# Substitutions in a minibinder against a Peptoniphilus MazG-like protein

The target was a MazG-like family protein from Peptoniphilus.

Target sequence: MQKLNEKIIEWAKLRDLDKKGTIDGQRIKTVEEFAELMKGISKKDNAMIKDSIGDVYVTLIIGNMLKKEKVEIEKALKEAKQEYKNVTYSLRLNIGSPEHAINQMQMATSCMRELLFIGYTQHTVTMCLIYLMAMADFCKSSLKECVELAYQEIKDRRGKMVDGTFVKESDLVGRD

Starting binder: MADFLDFDDEGADPDEAAFRRDVREIARELERLGLLDHPSVRRIFRIFREIFDEARRRREARR

All structures and binding effects here were computed, and it would take experiments to confirm them.

## Step 1: positions 15, 22 and 30

The binder's first helix received leucine in place of Asp15, valine in place of Asp22 and phenylalanine in place of Leu30. Asp15 had grazed the target around Glu99 and Ile102, Asp22 had grazed Gln106, Thr109 and Arg113, and Leu30 had rested on Leu116.

The variant showed far poorer predicted binding, so the starting design remained the parent. No reliable bound arrangement emerged, leaving no contacts to explain the loss.

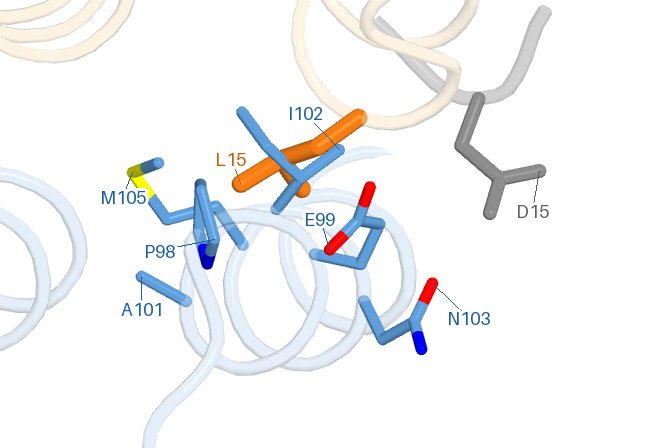
Leucine in place of Asp15, overlaid on the parent's pose near target Glu99, Ile102 and Met105, with the old side chain gray, the new one orange and target residues blue. The close-ups each come from a single predicted structure, whose polar contacts are dashed; a bond that most other predictions lack is treated as absent in the text.

## Step 2: positions 16, 35 and 39

This step put arginine in place of Glu16, lysine in place of Leu35 and valine in place of Pro39. Leu35, in the binder's loop, had packed against target Ile28, while Glu16 and Pro39 had only brushed Ile102 and Arg175, respectively.

Together they left predicted binding about as it was, and the parent stayed. Lys35 kept the Ile28 contact and added a salt bridge to target Asp163, Arg16 lay against Ile102, and Val39 met Val167. These extra contacts brought no evident net gain.

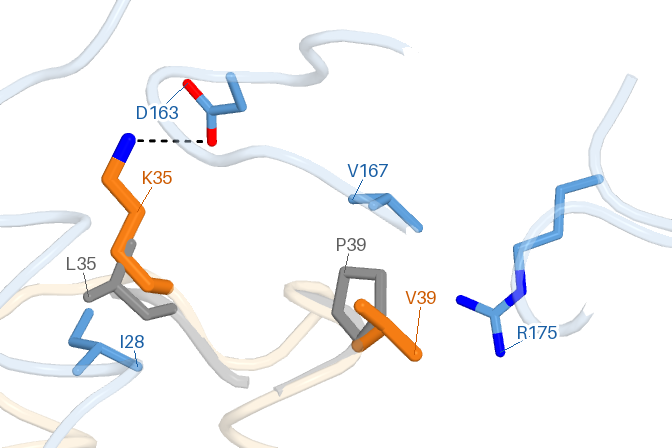
Valine in place of Pro39 and lysine in place of Leu35, with target Ile28, Asp163, Val167 and Arg175.

## Step 3: positions 18 and 40

Next came asparagine in place of Ala18 and tyrosine in place of Ser40. Ala18 had skimmed target Gln106, and Ser40, early in the second helix, had packed and hydrogen-bonded against Glu32.

The pair was predicted to make the binder bind much worse and was dropped. The complex could not be modelled with confidence. Tyrosine may have been too bulky beside Glu32, though asparagine, a poor helix former, could also have contributed.

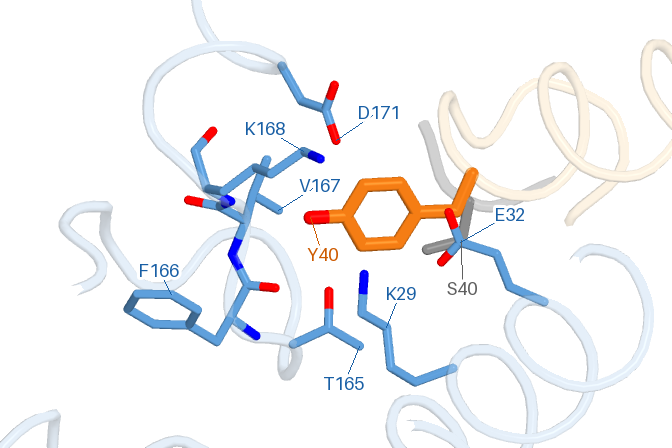
Tyrosine in place of Ser40, overlaid on the parent's pose near target Lys29, Glu32 and Thr165.

## Step 4: positions 22 and 62

The substitutions were glutamate in place of Asp22, which had lightly touched target Gln106, Thr109 and Arg113, and lysine in place of Arg62, which had just reached Pro98.

In the model, the binder appeared no better or worse at binding, so the parent was kept. The longer Glu22 hydrogen-bonded to Thr109, while Lys62 remained marginal. Both swaps preserved charge, which may explain the similar result.

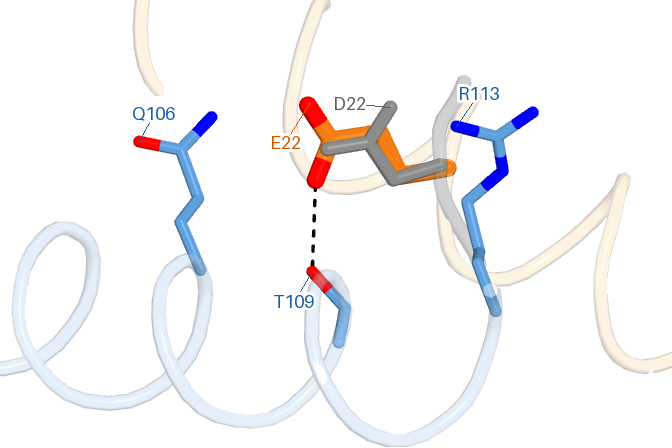
Glutamate in place of Asp22, with target Gln106, Thr109 and Arg113.

## Step 5: positions 19, 22 and 58

This variant had leucine in place of Phe19, serine in place of Asp22 and glutamate in place of Arg58. Phe19 had spread across target Met38, Ile102, Met105, Gln106 and Thr109, beside the loosely engaged Asp22. Arg58, in the second helix, had hydrogen-bonded to the backbone of target Ser42.

It showed better predicted binding and became the parent. Leu19 retained Ile102, Met105 and Gln106, while Ser22 hydrogen-bonded to Gln106 and packed against Thr109. Glu58 had no stable partner, and binder Ile44 gained contact with target Ala35. Smaller side chains may have let the first helix sit more comfortably, but no substitution was tested alone.

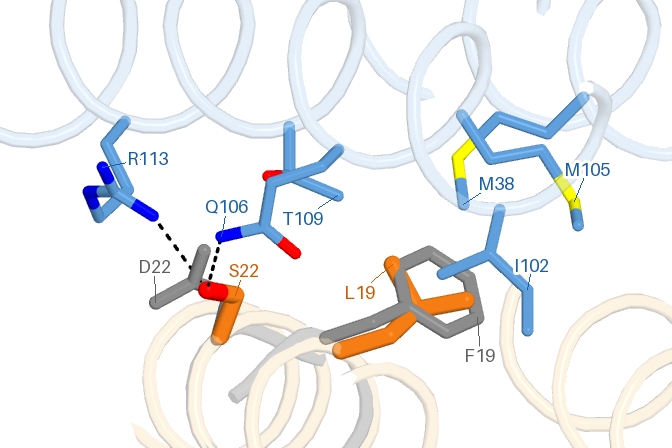
Leucine in place of Phe19 and serine in place of Asp22, with target Ile102, Met105, Gln106 and Thr109.

## Step 6: positions 23 and 30

The first helix took serine in place of Val23, which had skimmed target Met38 and Thr109, and phenylalanine in place of Leu30, which in this parent had contacted Val31 and Leu116.

Their effect was to strengthen predicted binding, and both were carried forward. Phe30 kept the same partners, perhaps covering that hydrophobic patch more fully, while Ser23 only grazed Thr109. Binder Leu19 gained a backbone hydrogen bond to target Gln106, although Ile51 lost touch with Lys39. Phenylalanine at 30 was therefore unlikely to have been the sole problem in step 1.

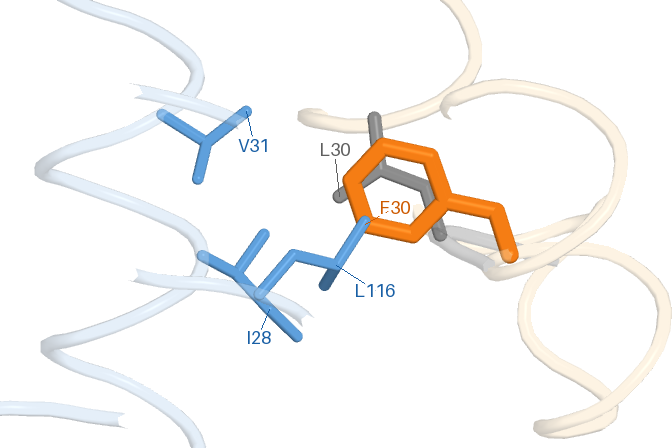
Phenylalanine in place of Leu30, with target Ile28, Val31 and Leu116.

## Step 7: positions 15, 40 and 51

This step tried serine in place of Asp15, asparagine in place of Ser40 and valine in place of Ile51. Asp15 had sat near the similarly charged target Glu99, Ser40 had hydrogen-bonded to Glu32, and Ile51 had packed against Met38 and Met105.

The binder was predicted to bind essentially no differently, and the parent stood. Ser15 removed the charge pairing and met Ile102, Asn40 preserved the Glu32 bond, and the shorter Val51 kept only Met105. Small gains and losses may have cancelled.

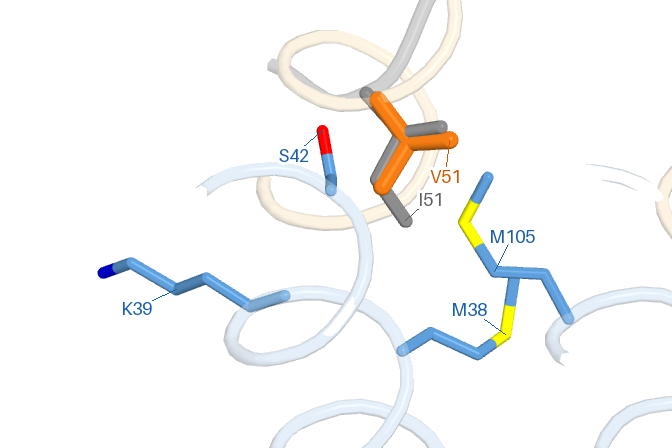
Valine in place of Ile51, with target Met38, Lys39, Ser42 and Met105.

## Step 8: positions 26, 44 and 51

Here the binder had threonine in place of Ile26, glutamate in place of Ile44 and histidine in place of Ile51. Ile26 had lain against target Thr109, Met112 and Arg113, Ile44 against Val31, Glu32 and Ala35, and Ile51 against Met38 and Met105.

In the model, this appeared to leave it far worse at binding, and the variant was discarded. It had no dependable docked position. Polar groups were probably costly to bury on this largely hydrophobic surface, and Glu44 would also have faced the negative charge of target Glu32.

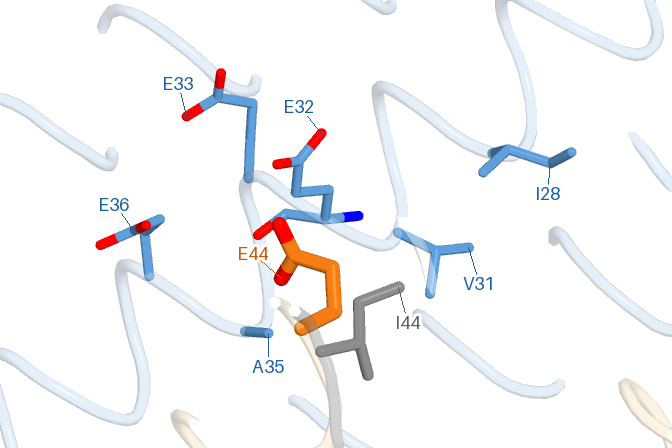
Glutamate in place of Ile44, overlaid on the parent's pose near target Val31, Glu32 and Ala35.

## Step 9: positions 19 and 25

The first helix received glutamine in place of Leu19, which had contacted target Ile102, Met105 and Gln106, and leucine in place of Glu25, which had formed a salt bridge with Arg113.

The variant showed poorer predicted binding and was set aside. Gln19 lost Ile102 and the backbone hydrogen bond, Leu25 only brushed Arg113 and Phe117, and binder Ser22 switched its hydrogen bond from Gln106 to Thr109. A polar amide plausibly suited the nonpolar patch around Ile102 and Met105 less well than leucine.

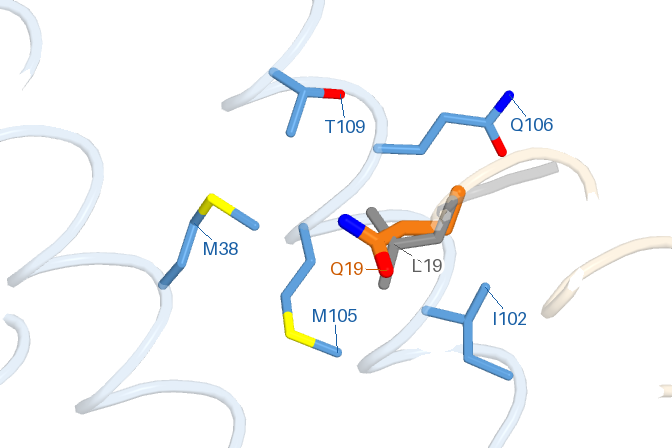
Glutamine in place of Leu19, with target Ile102, Met105 and Gln106.

## Step 10: positions 15, 19 and 58

The substitutions were leucine in place of Asp15, alanine in place of Leu19 and lysine in place of Glu58. Asp15 had neighboured target Glu99, Leu19 had covered Ile102, Met105 and Gln106, and Glu58 in this parent had formed a salt bridge with Lys44.

They weakened predicted binding and were not kept. The binder shifted, with Leu15 settling against target Ser42, Ala101, Ile102 and Met105 while Ala19 scarcely reached Met38 and Met105. Lys58 found no lasting partner, and binder Ile26 and Glu29 lost Thr109 and Phe117, respectively. The new packing apparently could not offset these losses.

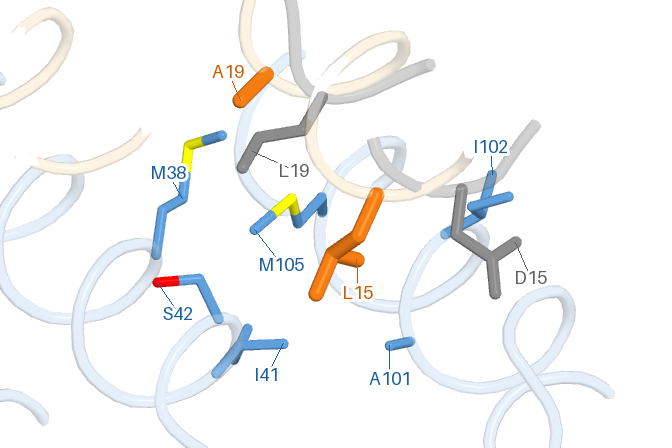
Leucine in place of Asp15 and alanine in place of Leu19, with the parent overlaid on the new pose near target Met38, Ser42, Ile102 and Met105.

## Step 11: positions 16, 48 and 50

This step put tyrosine in place of Glu16, leucine in place of Phe48 and methionine in place of Glu50. Glu16 had grazed target Ile102, Phe48 had contacted Met38 and Met112, and Glu50 had paired with Lys39.

The set was predicted to make little difference to binding, so the parent remained. Tyr16 packed against Ile102, Leu48 kept only Met38, and Met50 lay along Lys39 and Lys43. Binder Leu19 traded Ile102 for Met38, and Glu54 gained a salt bridge to target Lys43. The new contacts may have compensated for those lost.

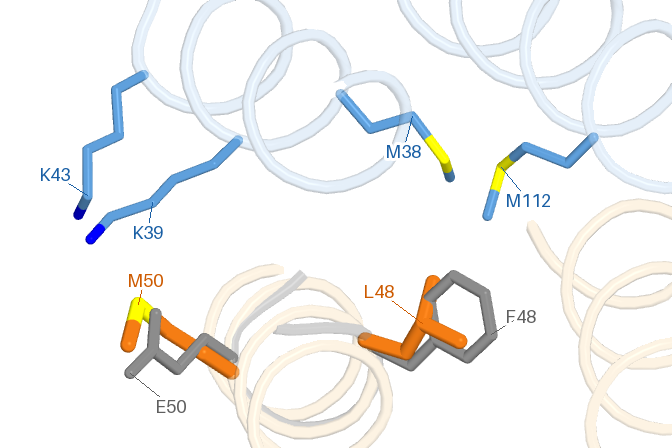
Leucine in place of Phe48 and methionine in place of Glu50, with target Met38, Lys39, Lys43 and Met112.

## Step 12: positions 25 and 33

The first helix took alanine in place of Glu25, the salt-bridge partner of target Arg113, and arginine in place of Leu33, which had only just touched Leu116.

The modelled binder appeared no better or worse at binding, and the parent was retained. Ala25 packed against Arg113, while Arg33 hydrogen-bonded to the Leu116 backbone but approached the positive target Arg27. The salt bridge seemed dispensable, pointing toward Gln19 as the likelier liability in step 9.

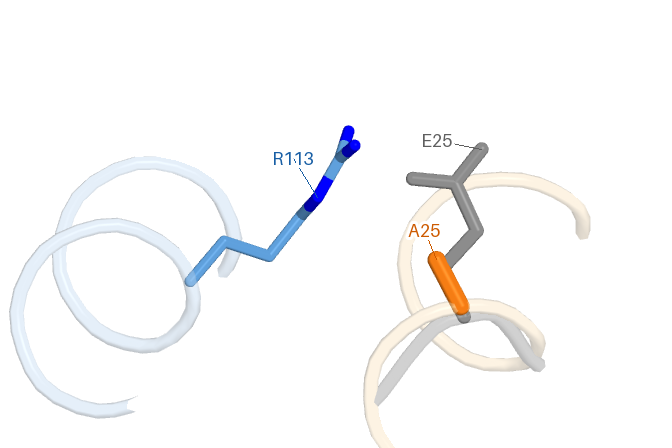
Alanine in place of Glu25, with target Arg113.

## Step 13: positions 23, 29 and 51

Next came leucine in place of Ser23, aspartate in place of Glu29 and proline in place of Ile51. Ser23 had skimmed target Thr109, Glu29 had lain across Leu116 and Phe117, and Ile51 had contacted Met38 and Met105.

The variant showed much poorer predicted binding and was dropped. Leu23 reached Met38, Asp29 exchanged its packing for a salt bridge to Arg113, and Pro51 left both methionines for Ser42. Binder Leu19 also lost its backbone hydrogen bond. Proline lacks the amide hydrogen that a helix needs, so distortion of the second helix may have compounded the lost packing.

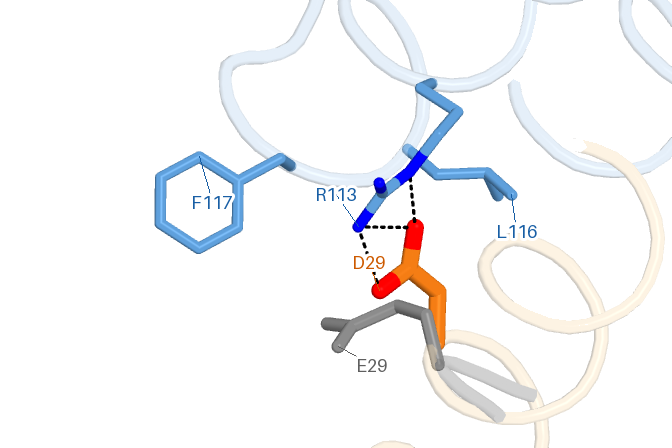
Aspartate in place of Glu29, with target Arg113, Leu116 and Phe117.

## Step 14: positions 18, 19 and 54

This variant had threonine in place of Ala18, tyrosine in place of Leu19 and histidine in place of Glu54. Ala18 and Glu54 had brushed target Gln106 and Ser42, respectively, and Leu19 had rested on Ile102, Met105 and Gln106.

The effect was to weaken predicted binding, so the parent stayed. Thr18 packed against Gln106, Tyr19 kept leucine's packing partners, and His54 hydrogen-bonded to the Ser42 backbone. However, target Gln106 lost its hydrogen bonds to binder Ser22 and the backbone at 19, possibly because the larger side chains crowded it.

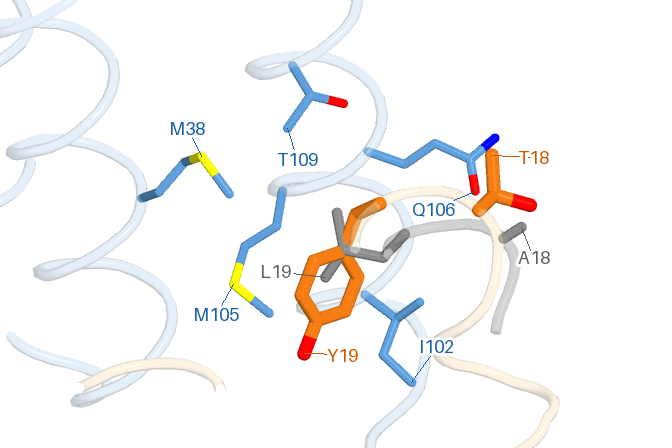
Tyrosine in place of Leu19 and threonine in place of Ala18, with target Ile102, Met105 and Gln106.

## Step 15: positions 33 and 37

The substitutions were arginine in place of Leu33, which had grazed target Leu116, and serine in place of Asp37, a loop residue with no persistent target contact.

The binder was predicted to bind about as before, and neither was adopted. Arg33 again bonded to the Leu116 backbone close to target Arg27, so attraction and repulsion may have balanced. Ser37 remained unengaged.

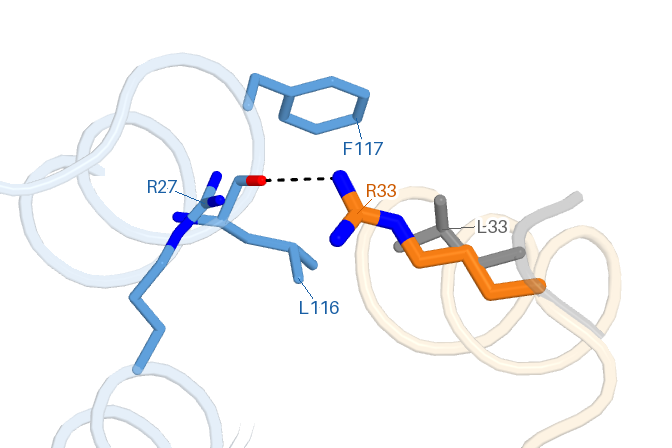
Arginine in place of Leu33, with target Arg27, Leu116 and Phe117.

## Step 16: positions 25 and 54

This step combined alanine in place of Glu25, which had paired with target Arg113, and glutamine in place of Glu54, which had lightly touched Ser42.

In the model, binding appeared no better or worse, and the parent was kept. Ala25 only skimmed Arg113 and Phe117, and Gln54 still grazed Ser42. Binder Phe30 gained contact with target Ile28, and Arg43 a salt bridge to Asp171. Again, the Arg113 salt bridge appeared to be optional.

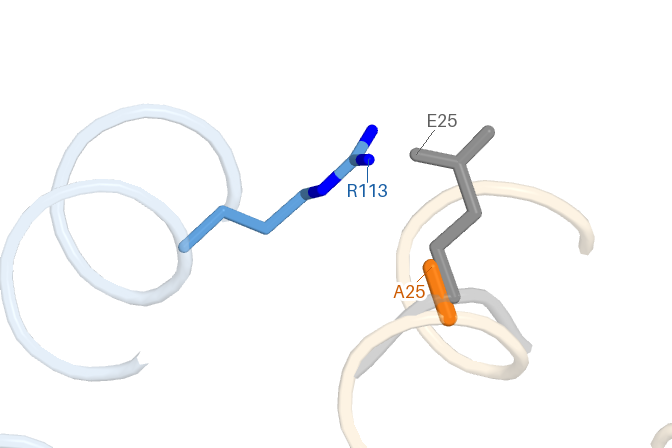
Alanine in place of Glu25, beside target Arg113.

## What the target wants from a binder

The best design came from step 6. It carried Leu19, Ser22, Ser23, Phe30 and Glu58, had a confidently modelled interface, and was predicted to bind better than the start.

Final binder: MADFLDFDDEGADPDEAALRRSSREIAREFERLGLLDHPSVRRIFRIFREIFDEARREREARR

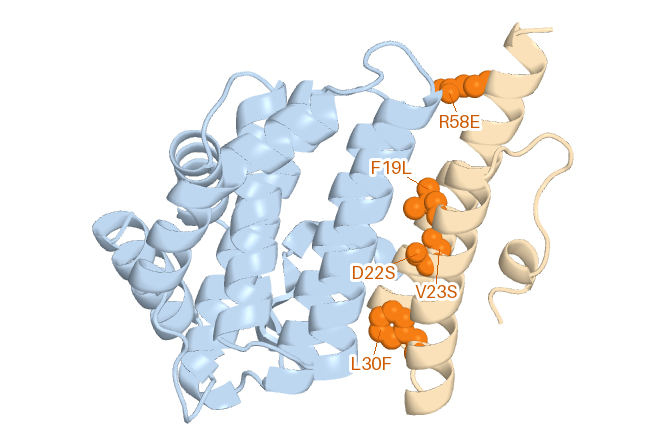
The whole final complex, with the target pale blue, the binder pale orange and the side chains that differ from the start shown as orange spheres.

The predictions favored hydrophobic packing from both binder helices, although substitutions always came in groups and individual preferences remain inferences. On the first helix, that meant Leu19 against target Ile102 and Met105, Ile26 against Met112, and Phe30 against Val31 and Leu116. On the second, Ile44, Ile47, Phe48 and Ile51 covered target Val31, Ala35, Met38, Met105 and Met112, with leucine at 48 or valine at 51 tolerated.

Small polar residues suited binder positions 22 and 23, with Ser22 bonding to target Gln106. Serine or asparagine at 40 suited target Glu32, which also paired with binder Arg43. The salt bridges from Glu25 and Glu50 appeared replaceable, and extra contacts at the edges brought no clear benefit.

The predictions disfavored variants with glutamine, alanine or tyrosine at 19, tyrosine at 40, proline at 51, or polar residues together at 26, 44 and 51.